Engineer: The target is ferredoxin hydrogenase from Bacillota.

Target sequence: MSKYAGTQTEKNLQAAFAGESQARNKYTFFASRAKKDGFEQIAELFLKTADNEKEHAKMWYKELFGIGDTAENLETAADGKNYEWTDMYVEFAKTAEK

Starting binder: SKKQKKLQKNLLKFAIKQYPRHKRAIALSEDNDDLKRSLLDFRDRARSVFLSMGMKSDVEKAAVSSGDDDARSFYRLVFLS

Here is the predicted structure of the unmutated complex.
Amino acid sequence: MSKYAGTQTEKNLQAAFAGESQARNKYTFFASRAKKDGFEQIAELFLKTADNEKEHAKMWYKELFGIGDTAENLETAADGKNYEWTDMYVEFAKTAEK
Amino acid sequence: SKKQKKLQKNLLKFAIKQYPRHKRAIALSEDNDDLKRSLLDFRDRARSVFLSMGMKSDVEKAAVSSGDDDARSFYRLVFLS
């Protein structure tokens, strides 16, 4: 359990982790487009920036949760995957029916 | 061309803003070695990109602008370190 459980600090750290993770992914998409447009060096700059965002996100994740050993991390990943598959897509399907 | 000048302006604007964010992360992490290495990788790639595009003088001009500490810090990181 995070030492910040139930606090505003926890919410702030969670938002930072999410924002850095989104930025990291976004820059990999921009890198792909830059490469397609013929700007290979700019594509690599986007990828290096994405790596920076990944390191920022890791810093926040470590502060929130720590990083466990491989057995622990496999369990965490399996639990997160199950939620994304069952709960999130069920809610999207309900929204699309309206 | 106008299209190339817009791209170069946007590239400069983007790159200058990355360093303060990363420097802050290093400070908050008490000088984490992985973050420092990631900054040096960014520096090396940025130097290569700006030199190959003939943009060193553009960074110098931004760095001497009044009130633009981010551009000055970026110039020192990329071309003086």
């Amino acid at each position: 359990m995070s030492k910040y459980a139930g606090t505003q600090t926890e919410k702030n750290l969670q938002a930072a982790f999410a924002g850095e993770s989104q930025a990291r992914n976004k820059y990999t998409f921009f890198a792909s487009r830059a490469k397609k447009d013929g700007f290979e060096q700019i594509a690599e700059l986007f990828l290096k920036t994405a790596d920076n965002e990944k390191e920022h996100a890791k810093m926040w994740y470590k502060e929130l949760f720590g990083i466990g050993d491989t057995a622990e991390n496999l369990e965490t990943a399996a639990d997160g995957k199950n939620y994304e598959w069952t709960d999130m897509y069920v809610e999207f399907a309900k929204t699309a029916e309206k | 061309s106008k299209k190339q000048k817009k791209l170069q302006k946007n590239l400069l604007k983007f790159a200058i803003k990355q360093y303060p964010r990363h420097k802050r992360a290093i400070a908050l992490s008490e000088d984490n070695d992985d973050l420092k290495r990631s900054l040096l990788d960014f520096r090396d790639r940025a130097r290569s990109v700006f030199l190959s595009m003939g943009m060193k003088s553009d960074v110098e001009k931004a760095a001497v602008s009044s009130g633009d500490d981010d551009a000055r810090s970026f110039y020192r990181l990329v071309f003086l370190s």

Analyst: All structures and binding effects here are inferred by computation, not observed.

Engineer: The binder's loop residue S29 rests against target M59. Verdict on S29D?

Analyst: Predicted beneficial, so this candidate becomes the incumbent, the base for further mutations. D29 keeps the M59 contact, while binder S38 gains a hydrogen bond to the backbone of target N52 and binder D41 meets target K48. Aspartate may settle the loop and help seat helix 2.

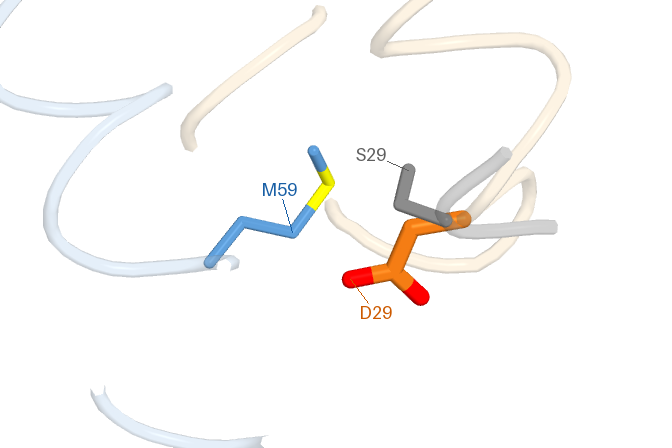
S29D beside target M59, with the old side chain gray, the new one orange and target residues blue. The close-ups each come from a single predicted structure, whose polar contacts are dashed; the description keeps to bonds found in a majority of the models.

Engineer: On binder helix 1, F14 touches target Y27, F46 and T49, and A25 touches H56. On helix 2, S52 hydrogen-bonds to target Q41. Should we expect F14Y/A25L/S52T to improve the binder?

Analyst: No, expect a decline. Y14 adds target L45 and a hydrogen bond to T49, and L25 adds M59 and W60. But T52 loses the Q41 bond, binder L28 leaves W60, and binder S38 loses its bond to the N52 backbone. These losses may outweigh the added packing, though no single mutation can be blamed.

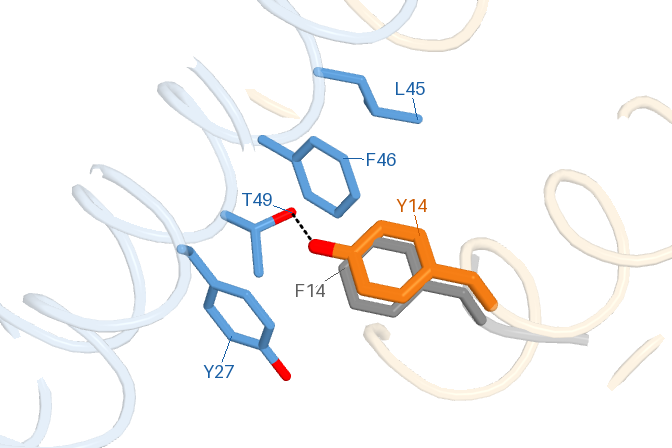
F14Y with target Y27, L45, F46 and T49.

Engineer: Binder D29 lies against target M59. Does D29L leave binding intact?

Analyst: No, predicted binding is severely impaired, and the candidate has no reliable pose. Since serine and aspartate both fare better, this loop position probably prefers a small polar residue.

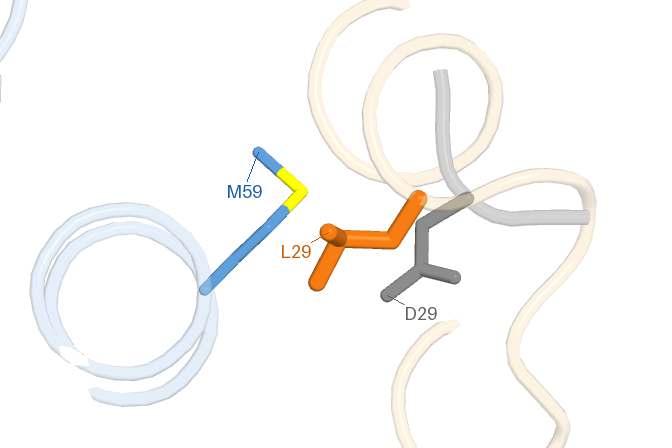
D29L, overlaid on the incumbent's pose, near target M59.

Engineer: L7, on binder helix 1, contacts target F39. Does L7Y weaken binding?

Analyst: Yes, it is predicted to. The placement is too uncertain to read contacts from, but tyrosine may be too bulky here.

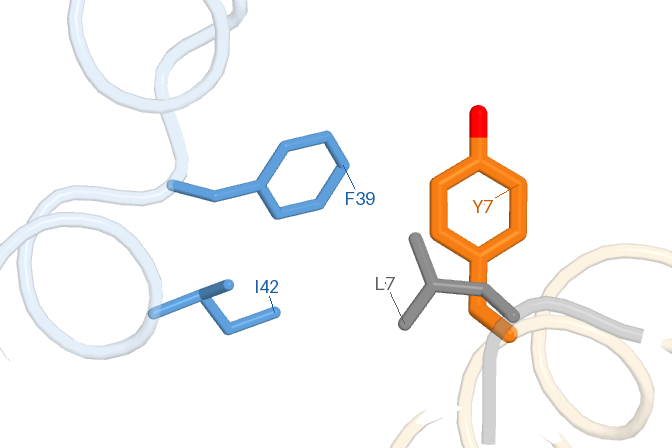
L7Y with target F39 and I42.

Engineer: L39, on binder helix 2, only grazes target N52. Verdict on L39R?

Analyst: Neutral in the predictions, so the incumbent stays. Arginine also just brushes N52, and binder S38 loses its bond to that residue's backbone. Position 39 seems peripheral enough to accept a charge.

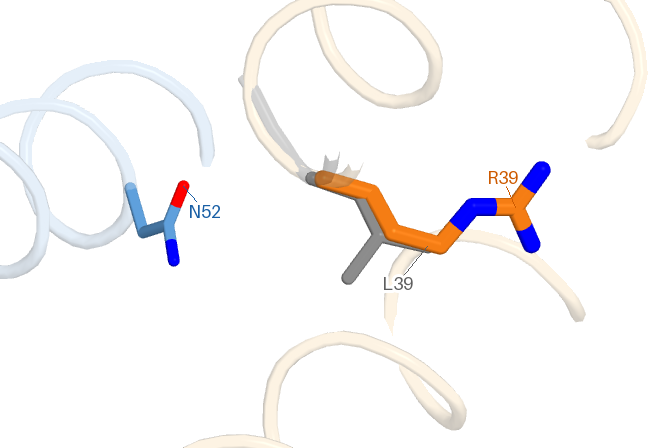
L39R near target N52.

Engineer: R45, on binder helix 2, lies across target E44, L45 and K48. If we introduce R45T, should the binder improve?

Analyst: Yes, improvement is expected, and T45 is carried forward. It touches the same residues, so the contacts don't explain the gain. Removing a positive charge near target K48 might help.

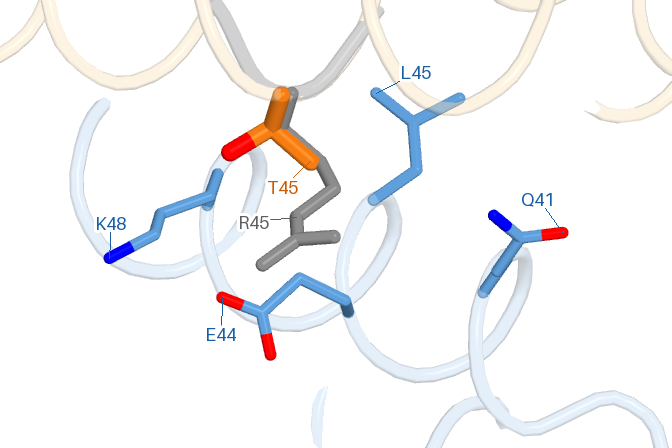
R45T with target Q41, E44, L45 and K48.

Engineer: On binder helix 1, R21 forms salt bridges with target E20 and E53, while H22 touches N52 and hydrogen-bonds to H56. F42, on helix 2, meets target L45. Does R21H/H22N/F42T leave binding intact?

Analyst: No, it impairs modelled binding. H21 has no lasting contact, although N22 bonds to target N52 and H56, and T42 to the K48 backbone. Elsewhere on the binder, Q18 and Y19 gain hydrogen bonds while L11, F14 and A25 lose packing. The missing salt bridges are a plausible cause, but their effect isn't isolated.

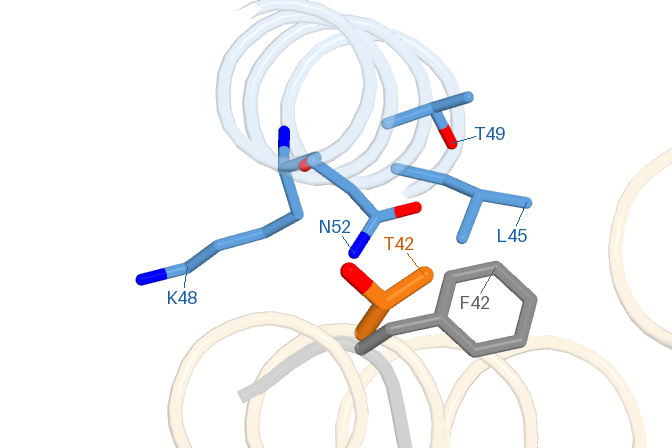
F42T with target L45, K48, T49 and N52.

Engineer: L35, on binder helix 2, leans on target E55. Does L35R weaken binding?

Analyst: Yes, according to the prediction. Arginine lies against target M59 instead of pairing with E55, and binder L28 shifts from target W60 to M59. A nearby opposite charge apparently doesn't guarantee a salt bridge.

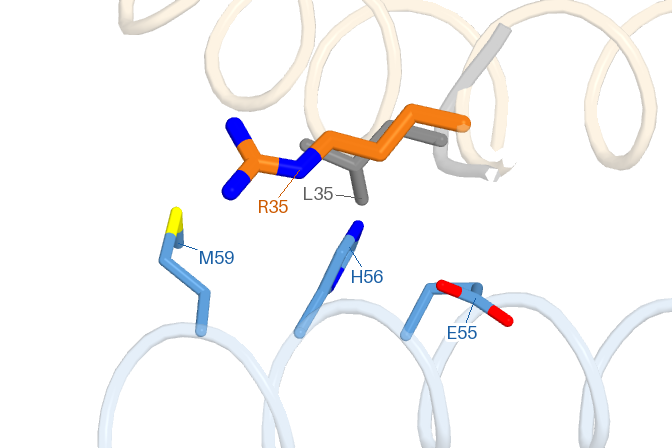
L35R with target E55, H56 and M59.

Engineer: S38, on binder helix 2, hydrogen-bonds to target N52. Verdict on S38H?

Analyst: Predicted detrimental. Histidine touches target D51 and E55 but gives up the N52 bond. Serine's short reach probably suits this close approach between the helices.

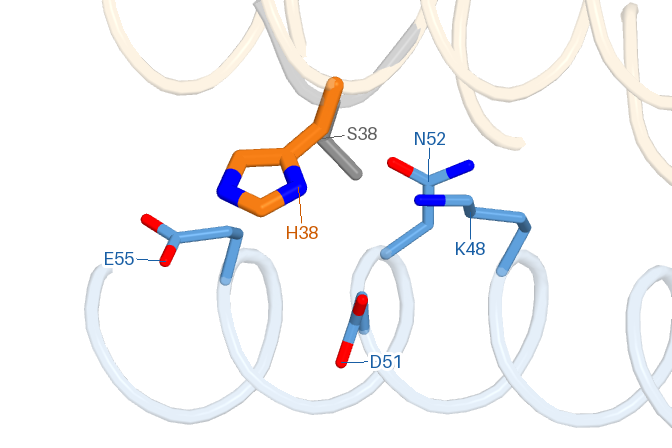
S38H with target K48, D51, N52 and E55.

Engineer: Binder F42 contacts only target L45. Should we expect an improvement from F42W?

Analyst: Yes, expect one, and this candidate becomes the incumbent. W42 spans target L45, K48, T49 and N52 and hydrogen-bonds to T49. The indole likely helps by offering both a broader surface and an NH donor, which phenylalanine lacks.

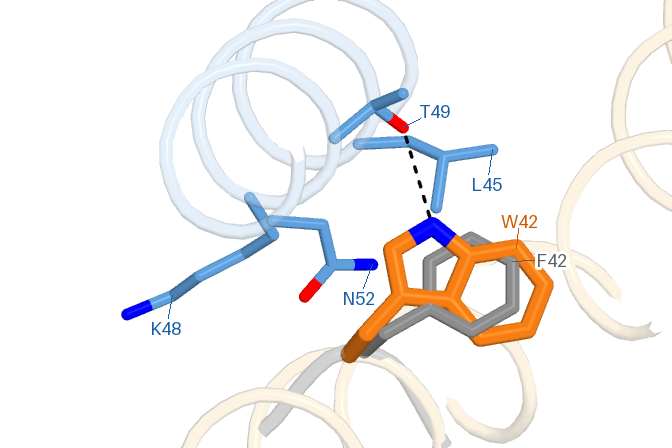
F42W with target L45, K48, T49 and N52.

Engineer: Binder L39 still skims target N52. Does L39Q leave binding intact?

Analyst: Yes, predicted binding is essentially untouched, and L39 stays. Glutamine makes the same marginal contact as leucine and arginine, suggesting that this side chain contributes little.

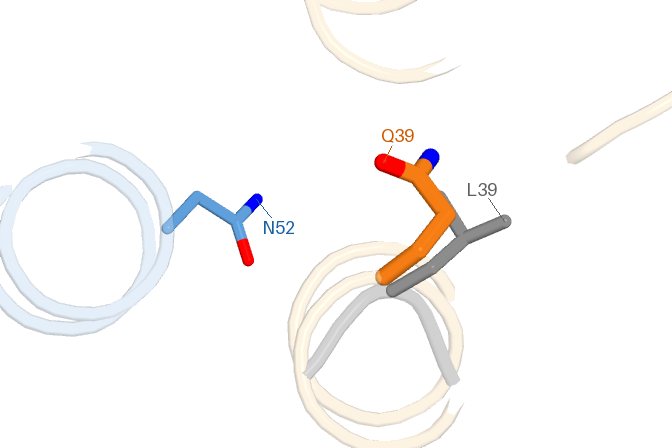
L39Q near target N52.

Engineer: Binder L7 sits against target F39. Does L7A weaken binding?

Analyst: Yes, computed binding falls. Alanine makes no consistent contact with the target. With tyrosine also worse, a medium-sized hydrophobic residue seems the best fit.

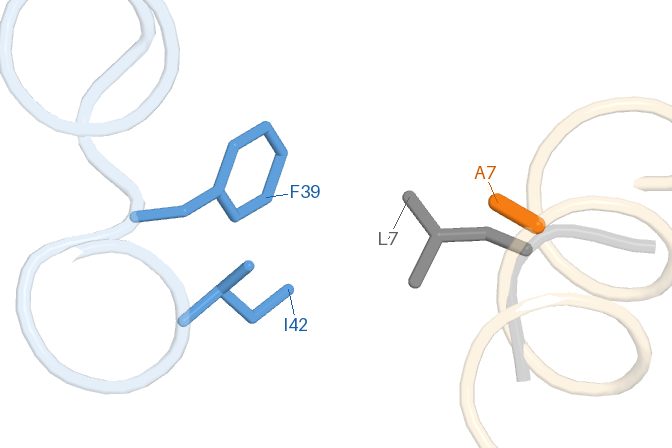
L7A with target F39 and I42.

Engineer: Binder H22 touches target N52 and bonds to H56, binder A25 touches H56, and V49, on binder helix 2, touches target Q41. Verdict on H22N/A25H/V49L?

Analyst: Predicted beneficial, and all three are carried forward. N22 hydrogen-bonds to target N52 and H56. H25 bonds to target E20 and covers H56, M59 and W60, while L49 reaches target Q41, I42 and L45.

Binder F14 also gains target L45, L35 gains H56, and S38 bonds to D51, though binder L11 and M53 leave target I42. Added polar bonds and fuller packing may both contribute. The credit belongs to the set, especially as H22N also appears in a losing candidate.

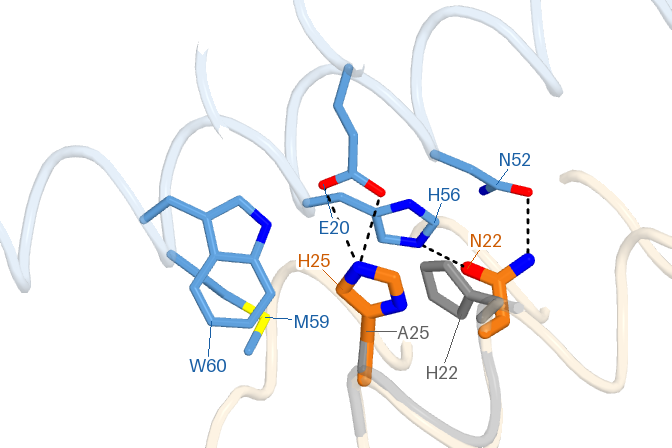
A25H and H22N with target E20, N52, H56, M59 and W60.

Engineer: Binder W42 covers target L45, K48, T49 and N52, with a hydrogen bond to T49. If we revert it with W42F, should the binder improve?

Analyst: No, expect a decline. Phenylalanine keeps only L45. Binder L35 loses target H56, and binder S38 loses its bonds to D51 and the N52 backbone, so tryptophan seems to support neighboring contacts too.

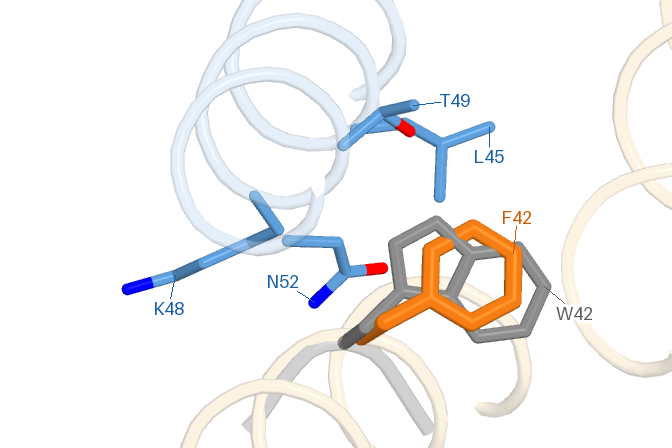
W42F with target L45, K48, T49 and N52.

Engineer: L28, on binder helix 1, brushes target M59 and W60. On helix 2, D34 forms a salt bridge with target K58 but sits near the like-charged E55, and S38 bonds to target D51 and N52. Does L28V/D34N/S38K leave binding intact?

Analyst: No, predicted binding drops sharply. V28 touches target W60, N34 bonds to E55, and new salt bridges join K38 to D51 and binder D41 to target K48. Yet the K58 bridge and serine's hydrogen bonds disappear, and binder N22, L35 and W42 lose packing. Crowding at position 38 would fit the S38H result, though the other mutations may contribute.

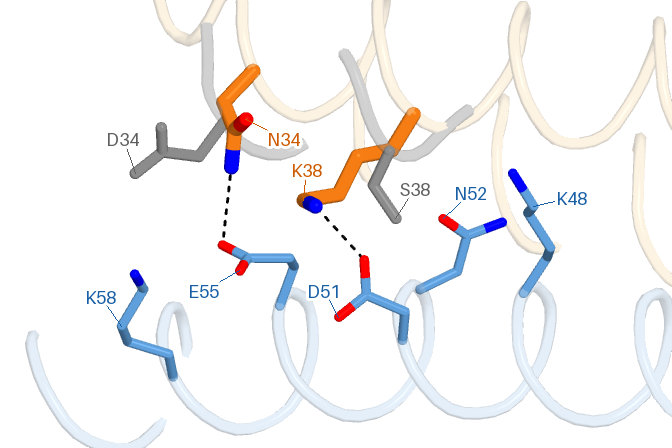
S38K and D34N with target K48, D51, N52, E55 and K58.

Engineer: Back at binder W42, over target L45, K48, T49 and N52, does W42Q weaken binding?

Analyst: Yes, by a large predicted margin. Glutamine touches only N52, and binder N22, L35 and S38 lose contacts as well. Being able to hydrogen-bond seems no substitute for a broad aromatic face.

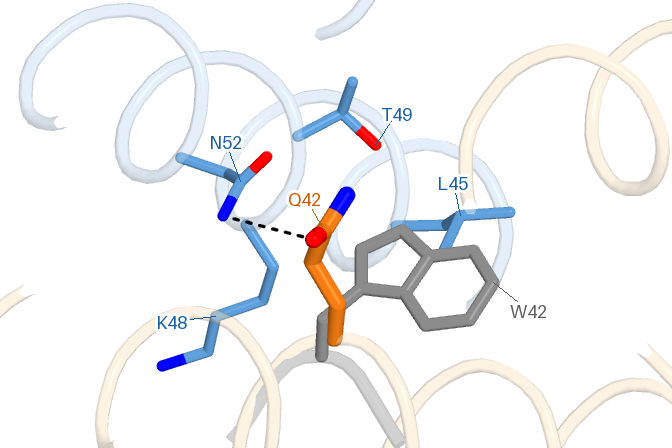
W42Q with target L45, K48, T49 and N52.

Engineer: Binder L28 has only glancing contact with target M59 and W60. Verdict on L28R?

Analyst: Predicted neutral, so L28 stays. Arginine rests on W60, and binder H25 gains a hydrogen bond to target H56, without a clear benefit. This looks like a tolerant edge position.

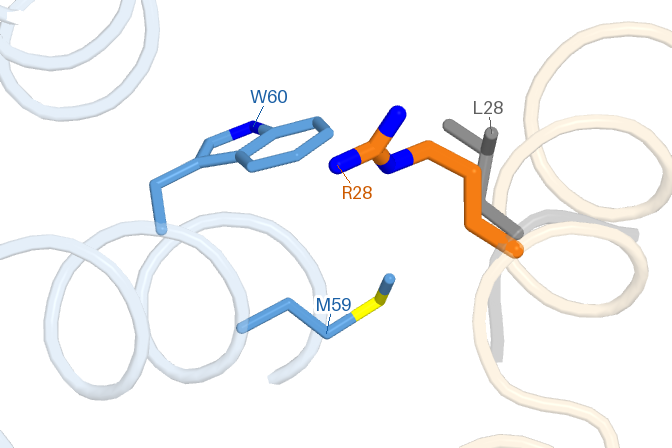
L28R with target M59 and W60.

Engineer: Binder L49 fits against target Q41, I42 and L45. Should we expect L49F to improve the binder?

Analyst: No, expect a steep decline. Phenylalanine keeps Q41 and I42 but misses L45. Binder W42 loses target N52, and binder S48 loses its hydrogen bond to Q41. The rigid ring may keep helix 2 from seating closely.

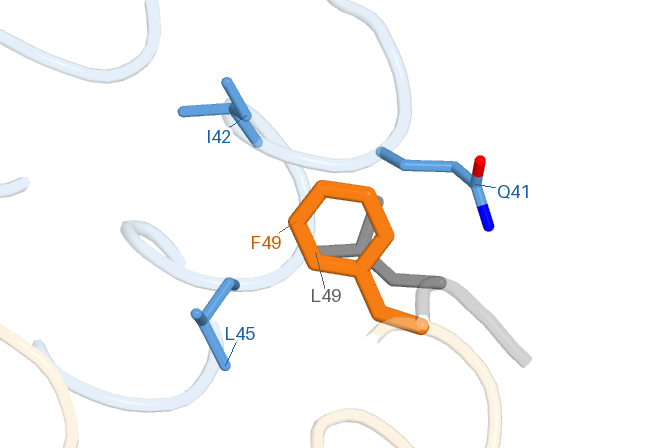
L49F with target Q41, I42 and L45.

Engineer: N32, in the binder's loop, hardly reaches target M59. Does N32L leave binding intact?

Analyst: No, it greatly impairs predicted binding. Leucine finds no stable contact. Binder H25 loses its bond to target E20, while target N52 loses packing from N22 and a bond from the S38 backbone. Asparagine may matter by shaping the loop that positions both helices.

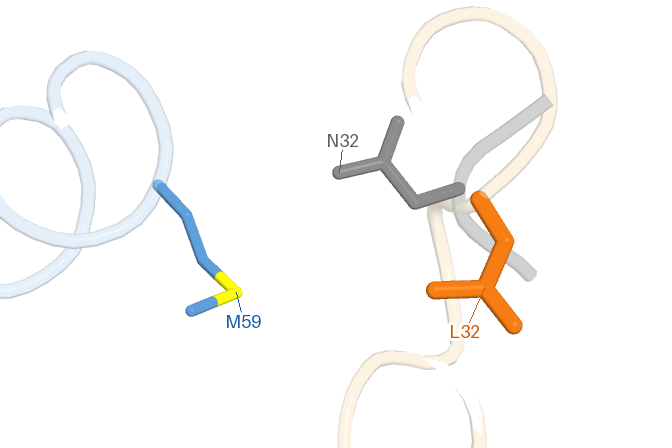
N32L near target M59.

Engineer: Which candidate is best overall?

Analyst: The incumbent carrying H22N/A25H/S29D/F42W/R45T/V49L. It is predicted to bind far better than the start, with a confidently modelled interface.

Final sequence: SKKQKKLQKNLLKFAIKQYPRNKRHIALDEDNDDLKRSLLDWRDTARSLFLSMGMKSDVEKAAVSSGDDDARSFYRLVFLS

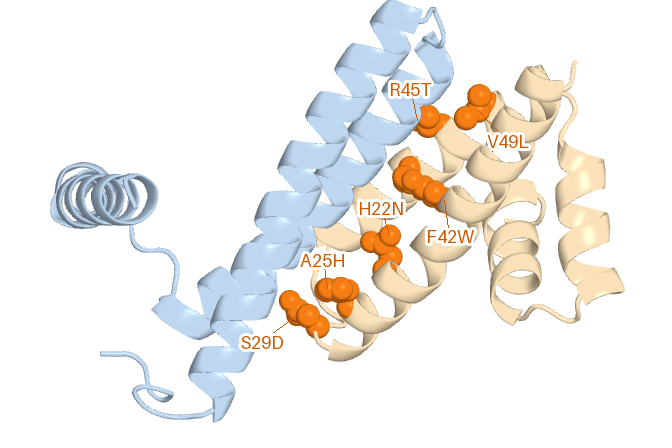
The final complex, with the target pale blue, the binder pale orange and side chains that differ from the start as orange spheres.

Engineer: What does this target want from a binder?

Analyst: The predictions favor well-fitted hydrophobic residues along one part of the interface. Tryptophan at binder position 42 covers target L45, K48, T49 and N52. Leucine at 7 meets target F39 and I42, leucine at 49 meets Q41, I42 and L45, and binder F14 lies against target Y27, L45, F46 and T49. At binder position 45, threonine is preferred to arginine.

Further along, they favor a polar network. The binder's small S38 bonds to target D51 and N52, N22 to N52 and H56, and H25 to E20. Binder R21 keeps salt bridges with target E20 and E53, and D34 with K58. Within this network, only position 38 is varied alone.

They also favor polar loop residues, D29 and N32, and strongly disfavor leucine at either. The other binder changes they argue against are bulk at 38, aromatic rings at 7 or 49, arginine at 35, and smaller residues at 7 or 42. Positions 28 and 39 appear tolerant but offer no predicted gain.